The target was ribosome-binding factor A from Gemella, with this sequence: MSELRVNRLAEQIKKEITYVLATKVKNHDLGFVTVTEVALTGDYSQAKVFYTVLGGEREKEKTKEAFKKIKGFVKSEVAKKIKIRKFPELIFQYDTTAEYALHIESLIASVSKKENNEE

The binder was a nanobody, and it started from this sequence: QLQLVESGGGLVQPGGSLRLSCAASGFSFEVEWMAWVRQPHGKGLEYIATINWNGSKKYYSDSVKGRFTISRDNAKNTLYLQMNSLKPEDTAMYYCARLTDDGSPSDEYKGQGTQVTVSS

Backbone model:
């Protein structure tokens, strides 16, 4: 499968998901979500949707639960616009790269230190 | 069955180079963010590099920035770490990992590791 074609389709899906979340979803727990990236398998079986949400850990958890409830609706709405033979399964995942970049210098070592202390 | 197998470690002199590989199976590698982490003997895990699903975004800790390069080959389900200008401080067990939903690695998402030893 061409990487170029897969990447182009992934960008189309990203744009359509962003539109649906902004205009057609009325779930209060979704929060202020930004879709940062969509990754698509070469056989189009799975699309992983990376997102951030404004707020702390409480907001992240609320948004995660909201996505479980709206996943089917979002897939259905996007599939109306992106006409392919088999529309991929959508999997939503929090984009941790901003937190990782910020916490590298602080060393997310608090979790690692706990694991080492249990040795 | 999720499996990550690291290789390419060894003994090398300071200033030397090594290339680590991580063979992935049992999950859709091509849509995952992947990381290299290391554990110096008797210390905790350190994140050292992260790469997004298609390799267009790469992030490095300050301790390795400019010396290490993370890369991936999705056709081969393989993650790589090119390590140049190695220092004794780089001595550690190196692991590849799939990032969890909350961004924390766990033992269930990393392989057995490959030892890198840098000594004169």

Let's look first at the site. The target offered a stretch of strands, including E37, A39, K48, F50 and Q93, with loops at T41–G42 and D95–T97. Helices added N7, K64 and Y100, among others. Numbering is sequential along each chain and follows no antibody scheme.

In the starting model, binder residues 30 to 33 lay along the strands and the T41 loop, binder N52 and W53 hydrogen-bonded to target E37, and binder Y47, T50 and Y59 gathered around target Y100. Each variant was built on the best design so far, which I'll call the reference, and compared with it. Every structure here was computed, and every binding outcome is a prediction from those models, with nothing measured.

## Variant 1: N54Q

With N54Q introduced, the binder's predicted affinity for the target held steady. The asparagine had no consistent partner, and glutamine, the same amide on a slightly longer arm, only grazed target N7. Binder W53 picked up contact with target F50, to no evident benefit, and the starting design remained the reference.

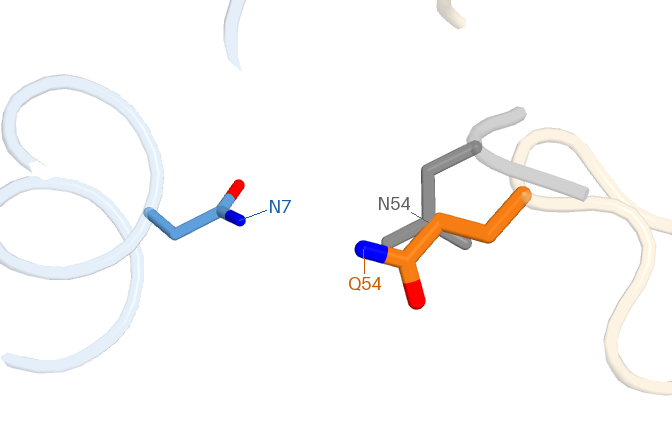
The N54Q mutation near target N7, with the old side chain in gray, the new one in orange and the target in blue. The close-ups each come from a single predicted structure, whose polar contacts are dashed; the text goes by what most predictions agree on, which may be fewer bonds.

## Variant 2: V31Y and T100N

Together, V31Y and T100N weakened predicted binding. Binder V31 had nestled against target A39, L40, T41 and K48, whereas binder T100 only brushed target Q93. The variant could not be placed reliably on the target, so I have no new contacts to describe. I would suspect the bulky tyrosine, although this pair alone could not assign the blame.

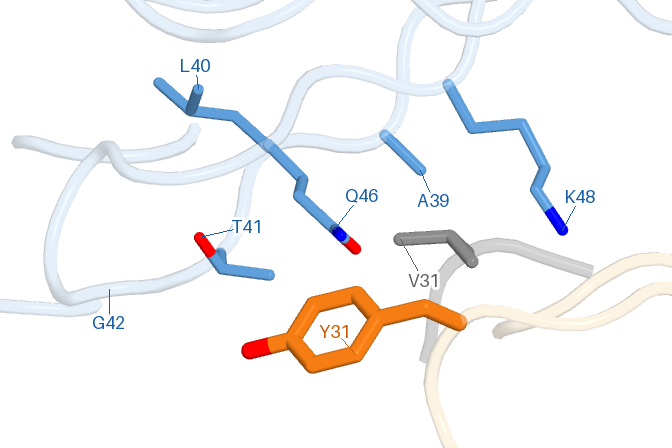
The V31Y mutation with target A39, L40, T41, G42, Q46 and K48.

## Variant 3: E30Y

The E30Y mutation compromised predicted affinity. The glutamate had rested on target T41 and hydrogen-bonded to the backbone of target G42; with tyrosine, the model found no convincing arrangement. A carboxylate is a good acceptor for an exposed backbone amide, and an aromatic ring probably could not reproduce that fit at the loop.

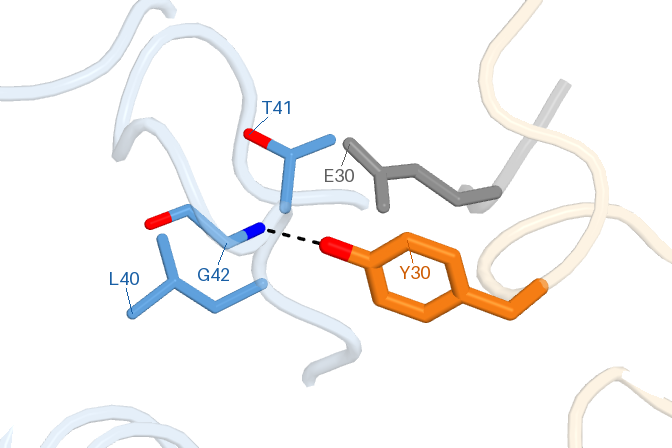
The E30Y mutation beside target L40, T41 and G42.

## Variant 4: T100H

In the T100H variant, modelled binding was about as strong as in the reference. The threonine had skimmed target Q93, and histidine made similarly faint contact with target Q93 and T96. The binder shifted, bringing its W33 against target E37 and its W53 against target A10, while its T50 lost packing on target Y100. Those changes may have cancelled out, and the mutation was not kept.

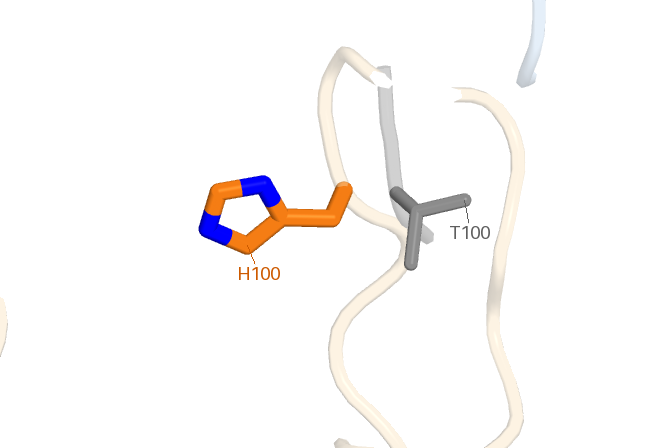
The T100H mutation, with no target residue near enough to be drawn.

## Variant 5: V31Q and Y59F

Carrying V31Q and Y59F, the binder was predicted to bind worse than the reference. Glutamine put a polar amide where valine had met the target patch around A39. Phenylalanine removed the hydroxyl from a ring that had leaned on target T97 and Y100. No dependable complex emerged, and either mutation could have contributed.

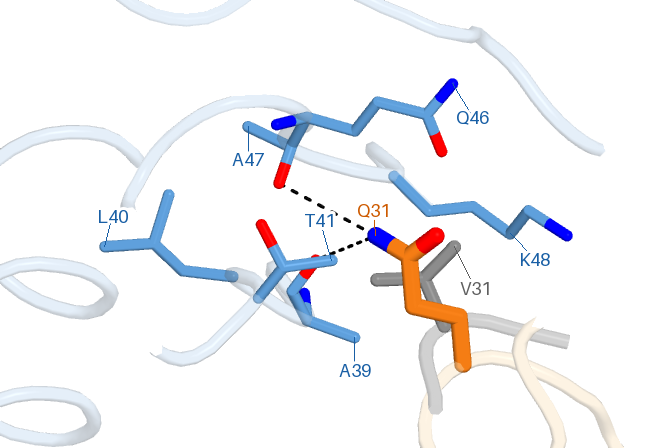
The V31Q mutation with target A39, L40, T41, Q46, A47 and K48.

## Variant 6: V31Y

With V31Y introduced alone, predicted affinity fell. So the tyrosine was harmful without T100N beside it. The binding geometry was again uncertain, but my reading is that the space against target A39, L40, T41 and K48 suited a short, branched side chain and had little room for a ring.

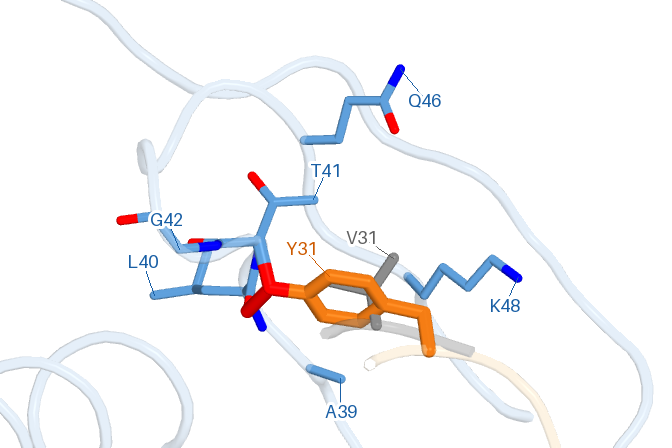
The single V31Y mutation among target A39, L40, T41, G42, Q46 and K48.

## Variant 7: E30L and T100S

The combination of E30L and T100S weakened computed binding. Leucine had no side-chain group to replace the glutamate's hydrogen bond to target G42, while serine merely trimmed a methyl from a residue that hardly reached the target. That made E30L the likelier cause, though neither mutation was tested alone and the model gave no trustworthy placement.

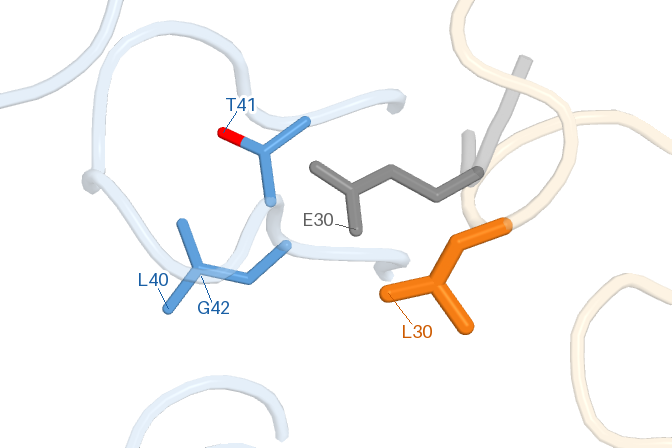
The E30L mutation next to target L40, T41 and G42.

## Variant 8: N54D and L99D

The N54D and L99D mutations lowered predicted affinity. Binder N54 had lacked a regular contact, and binder L99 had only glanced off target Q93 and T96, so the old contacts explained little, and the new ones could not be established. Perhaps placing negative charges near the interface cost more in lost hydration than it returned.

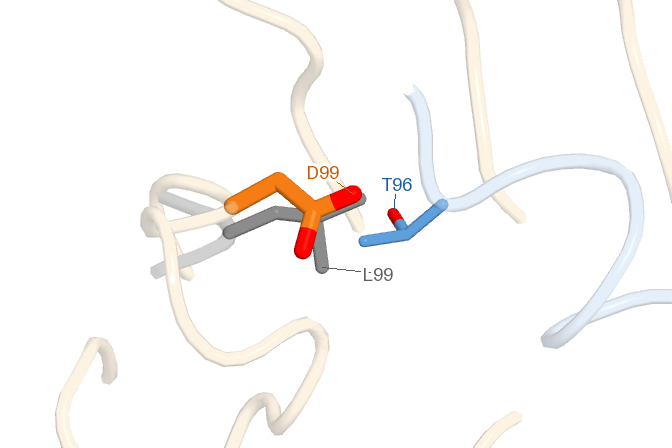
The L99D mutation near target T96, with the variant overlaid on the reference's pose.

## Variant 9: V31Q

In the V31Q variant, predicted binding was weaker than in the reference. Glutamine therefore did not need Y59F to do damage. The valine's close fit gave way to an unresolved complex, and I would infer that a longer, flexible, polar side chain was a poor match for target A39 and the nonpolar parts of its neighbours.

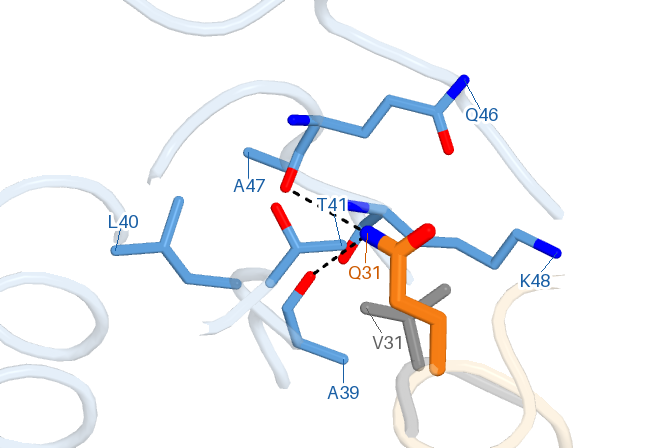
The single V31Q mutation among target A39, L40, T41, Q46, A47 and K48.

## Variant 10: V31W

Carrying V31W, the binder was expected to bind worse than the reference. If the valine's patch had simply needed more hydrophobic surface, tryptophan might have served, yet it yielded no credible binding mode. Tyrosine, glutamine and tryptophan differ in chemistry but are all larger than valine, so size was the simplest shared explanation.

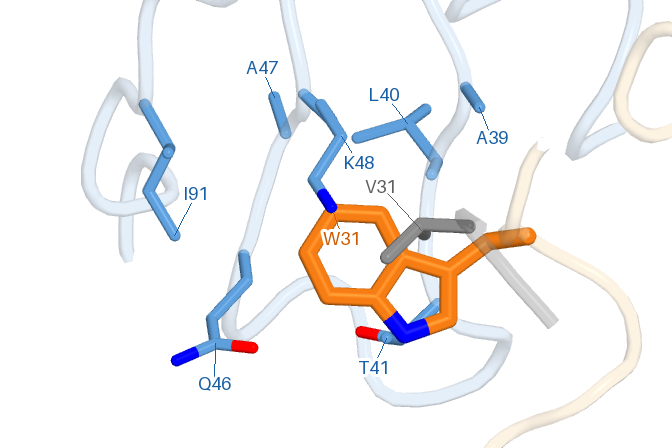
The V31W mutation with target A39, L40, T41, Q46, A47, K48 and I91.

## Variant 11: E32R

With E32R introduced, computed affinity dropped. The glutamate had formed a salt bridge with target K48, and arginine reversed its charge. The model could not settle on a complex, but presumably an attraction to that lysine had become a repulsion.

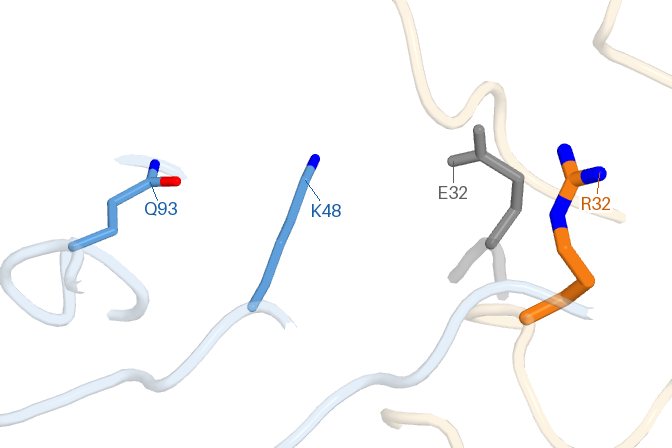
The E32R mutation near target K48 and Q93.

## Variant 12: Y59D

Y59D weakened predicted binding to the target. The binder's tyrosine had offered a broad ring to target T97 and Y100, whereas the aspartate variant had no well-defined position on the target. Lost packing, the new charge or both could have been responsible. The starting design was still the reference.

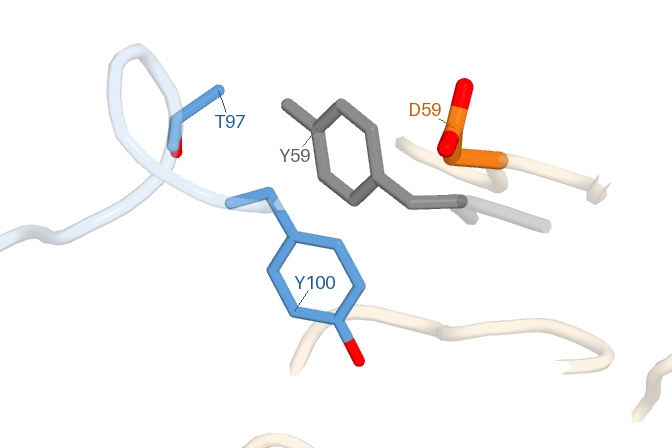
The Y59D mutation beside target T97 and Y100.

## Variant 13: T50V

The T50V mutation greatly boosted predicted affinity, and this variant became the reference. Now, the threonine had both touched and hydrogen-bonded to target Y100, while valine kept no lasting target contact, so the local contacts did not explain the gain.

Look elsewhere, though. Binder W33 gained a hydrogen bond to target E37, and binder W53 settled against target V6 and N7, although binder Y59 lost its packing on target T97. Exchanging a hydroxyl for a methyl preserves shape while removing polarity, and that may have let the surrounding side chains seat better. The lesson I draw is that a hydrogen bond in a model can be worth giving up.

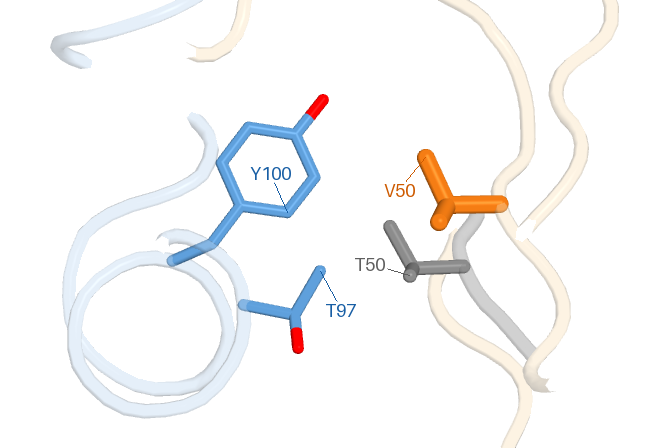
The T50V mutation with target T97 and Y100.

## Variant 14: W33R

In the W33R variant, modelled binding was stronger than in the reference. The tryptophan had hydrogen-bonded to target E37 and lain against target F50 and T97. Arginine kept the F50 contact, hydrogen-bonded to T97 and formed salt bridges with target E37 and D95.

This part of the target set acidic groups beside an aromatic ring, and arginine seemed to suit both, with a positive tip for the carboxylates and a long side chain for packing. W33R was carried forward with T50V.

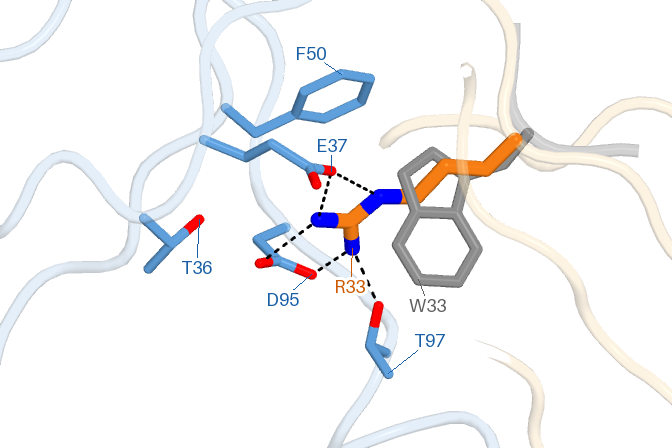
The W33R mutation among target T36, E37, F50, D95 and T97.

## Variant 15: L99I and G103I

Carrying L99I and G103I, the binder was predicted to bind better than the reference. By this stage binder L99 rested on target Y100; isoleucine retained that contact and added a hydrogen bond from its backbone to target Q93. Binder G103 had scarcely reached target T96 and Y100, but isoleucine there pressed against target E99 and Y100, with its backbone hydrogen-bonding to the latter. Binder D101 also gained a hydrogen bond to the backbone of target Y94.

The branched side chains may have supplied packing while steadying the binder's loop. I cannot divide the credit from this comparison, and both mutations entered the reference.

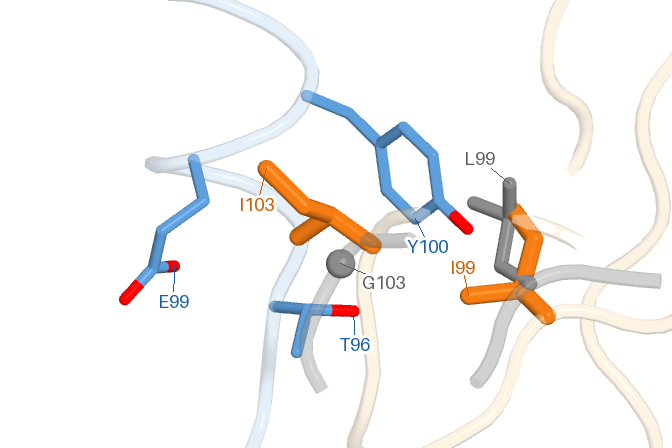
The G103I and L99I mutations with target T96, E99 and Y100.

## Variant 16: N52H

With N52H introduced, predicted affinity fell. The asparagine had sat against target E37 and hydrogen-bonded to it, whereas histidine made only glancing contact with target T97. The binder moved, its R33 lost the salt bridge to target E37, and its W53 left target V6 and N7 while gaining target F50. Histidine can donate a hydrogen bond too, so the trouble was probably the ring's size or geometry. The reference kept its asparagine.

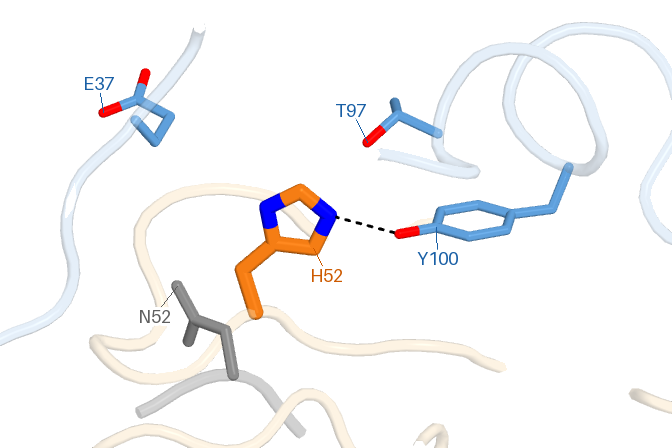
The N52H mutation near target E37, T97 and Y100.

## Variant 17: R33L and I99L

Together, R33L and I99L sharply weakened predicted binding. Binder L33 still touched target F50 and T97, but lacked arginine's salt bridges and hydrogen bond. Binder L99 kept the backbone hydrogen bond to target Q93 but no longer rested on target Y100.

As the complex rearranged, binder W53 lost target V6, N7 and A10 and gained a hydrogen bond to target E37. Binder K57 formed a salt bridge with that same glutamate, and binder E46 met target I108, yet these additions did not compensate. Losing the arginine was plausibly the larger cost, though the pairing left that unproven. Neither mutation was kept.

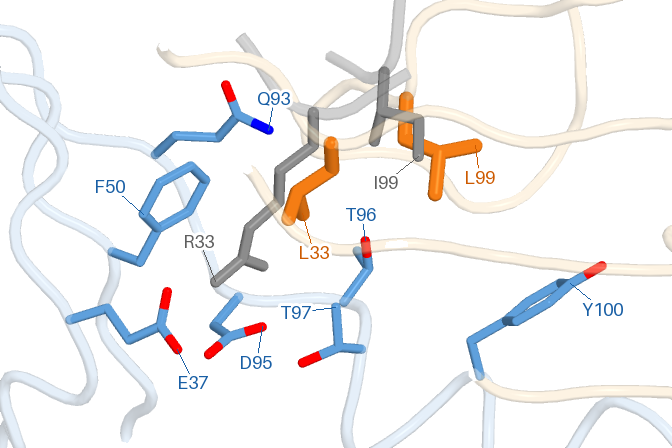
The R33L and I99L mutations with target E37, F50, Q93, D95, T96, T97 and Y100.

## The design and its site

The best design overall came from variant 15 and carried W33R, T50V, L99I and G103I. It was predicted to bind far better than the start, and its interface was modelled with confidence.

Here is its sequence: QLQLVESGGGLVQPGGSLRLSCAASGFSFEVERMAWVRQPHGKGLEYIAVINWNGSKKYYSDSVKGRFTISRDNAKNTLYLQMNSLKPEDTAMYYCARITDDISPSDEYKGQGTQVTVSS

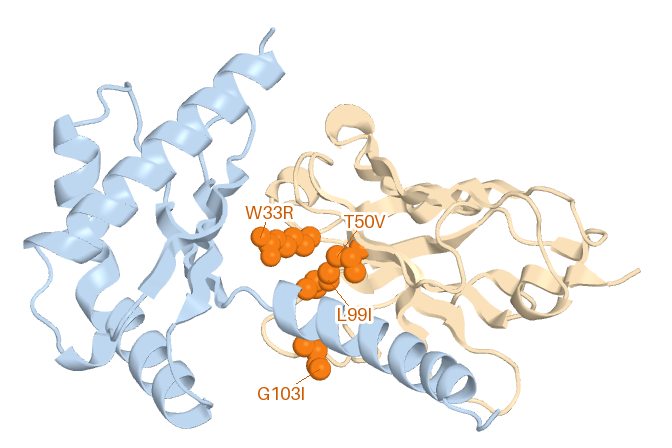
The whole final complex, with the target in pale blue, the binder in pale orange and the side chains that differ from the start as orange spheres.

So what did this target want from a binder? Along its strands and adjoining loops, the predictions favored a specific run of binder side chains: glutamate at 30 to hydrogen-bond to target G42, compact valine at 31 against the target's A39 patch, an acid at 32 for target K48, and arginine at 33 to bridge target E37 and D95. They also favored a small amide at binder 52, facing target E37. Next door, binder W53 reached the target helix at V6, N7 and A10, though it was never itself mutated.

Around target Y100, the predictions favored the pair of isoleucines at binder 99 and 103, in a loop that made backbone hydrogen bonds and set binder D101 against target K64. They preferred tyrosine to aspartate at binder 59, and strongly preferred nonpolar valine to threonine at binder 50, even without a steady target contact.

The choices they disfavored were larger residues at binder 31, tyrosine at 30, a positive charge at 32, histidine at 52 and, less certainly, a purely hydrophobic leucine in place of the arginine at 33.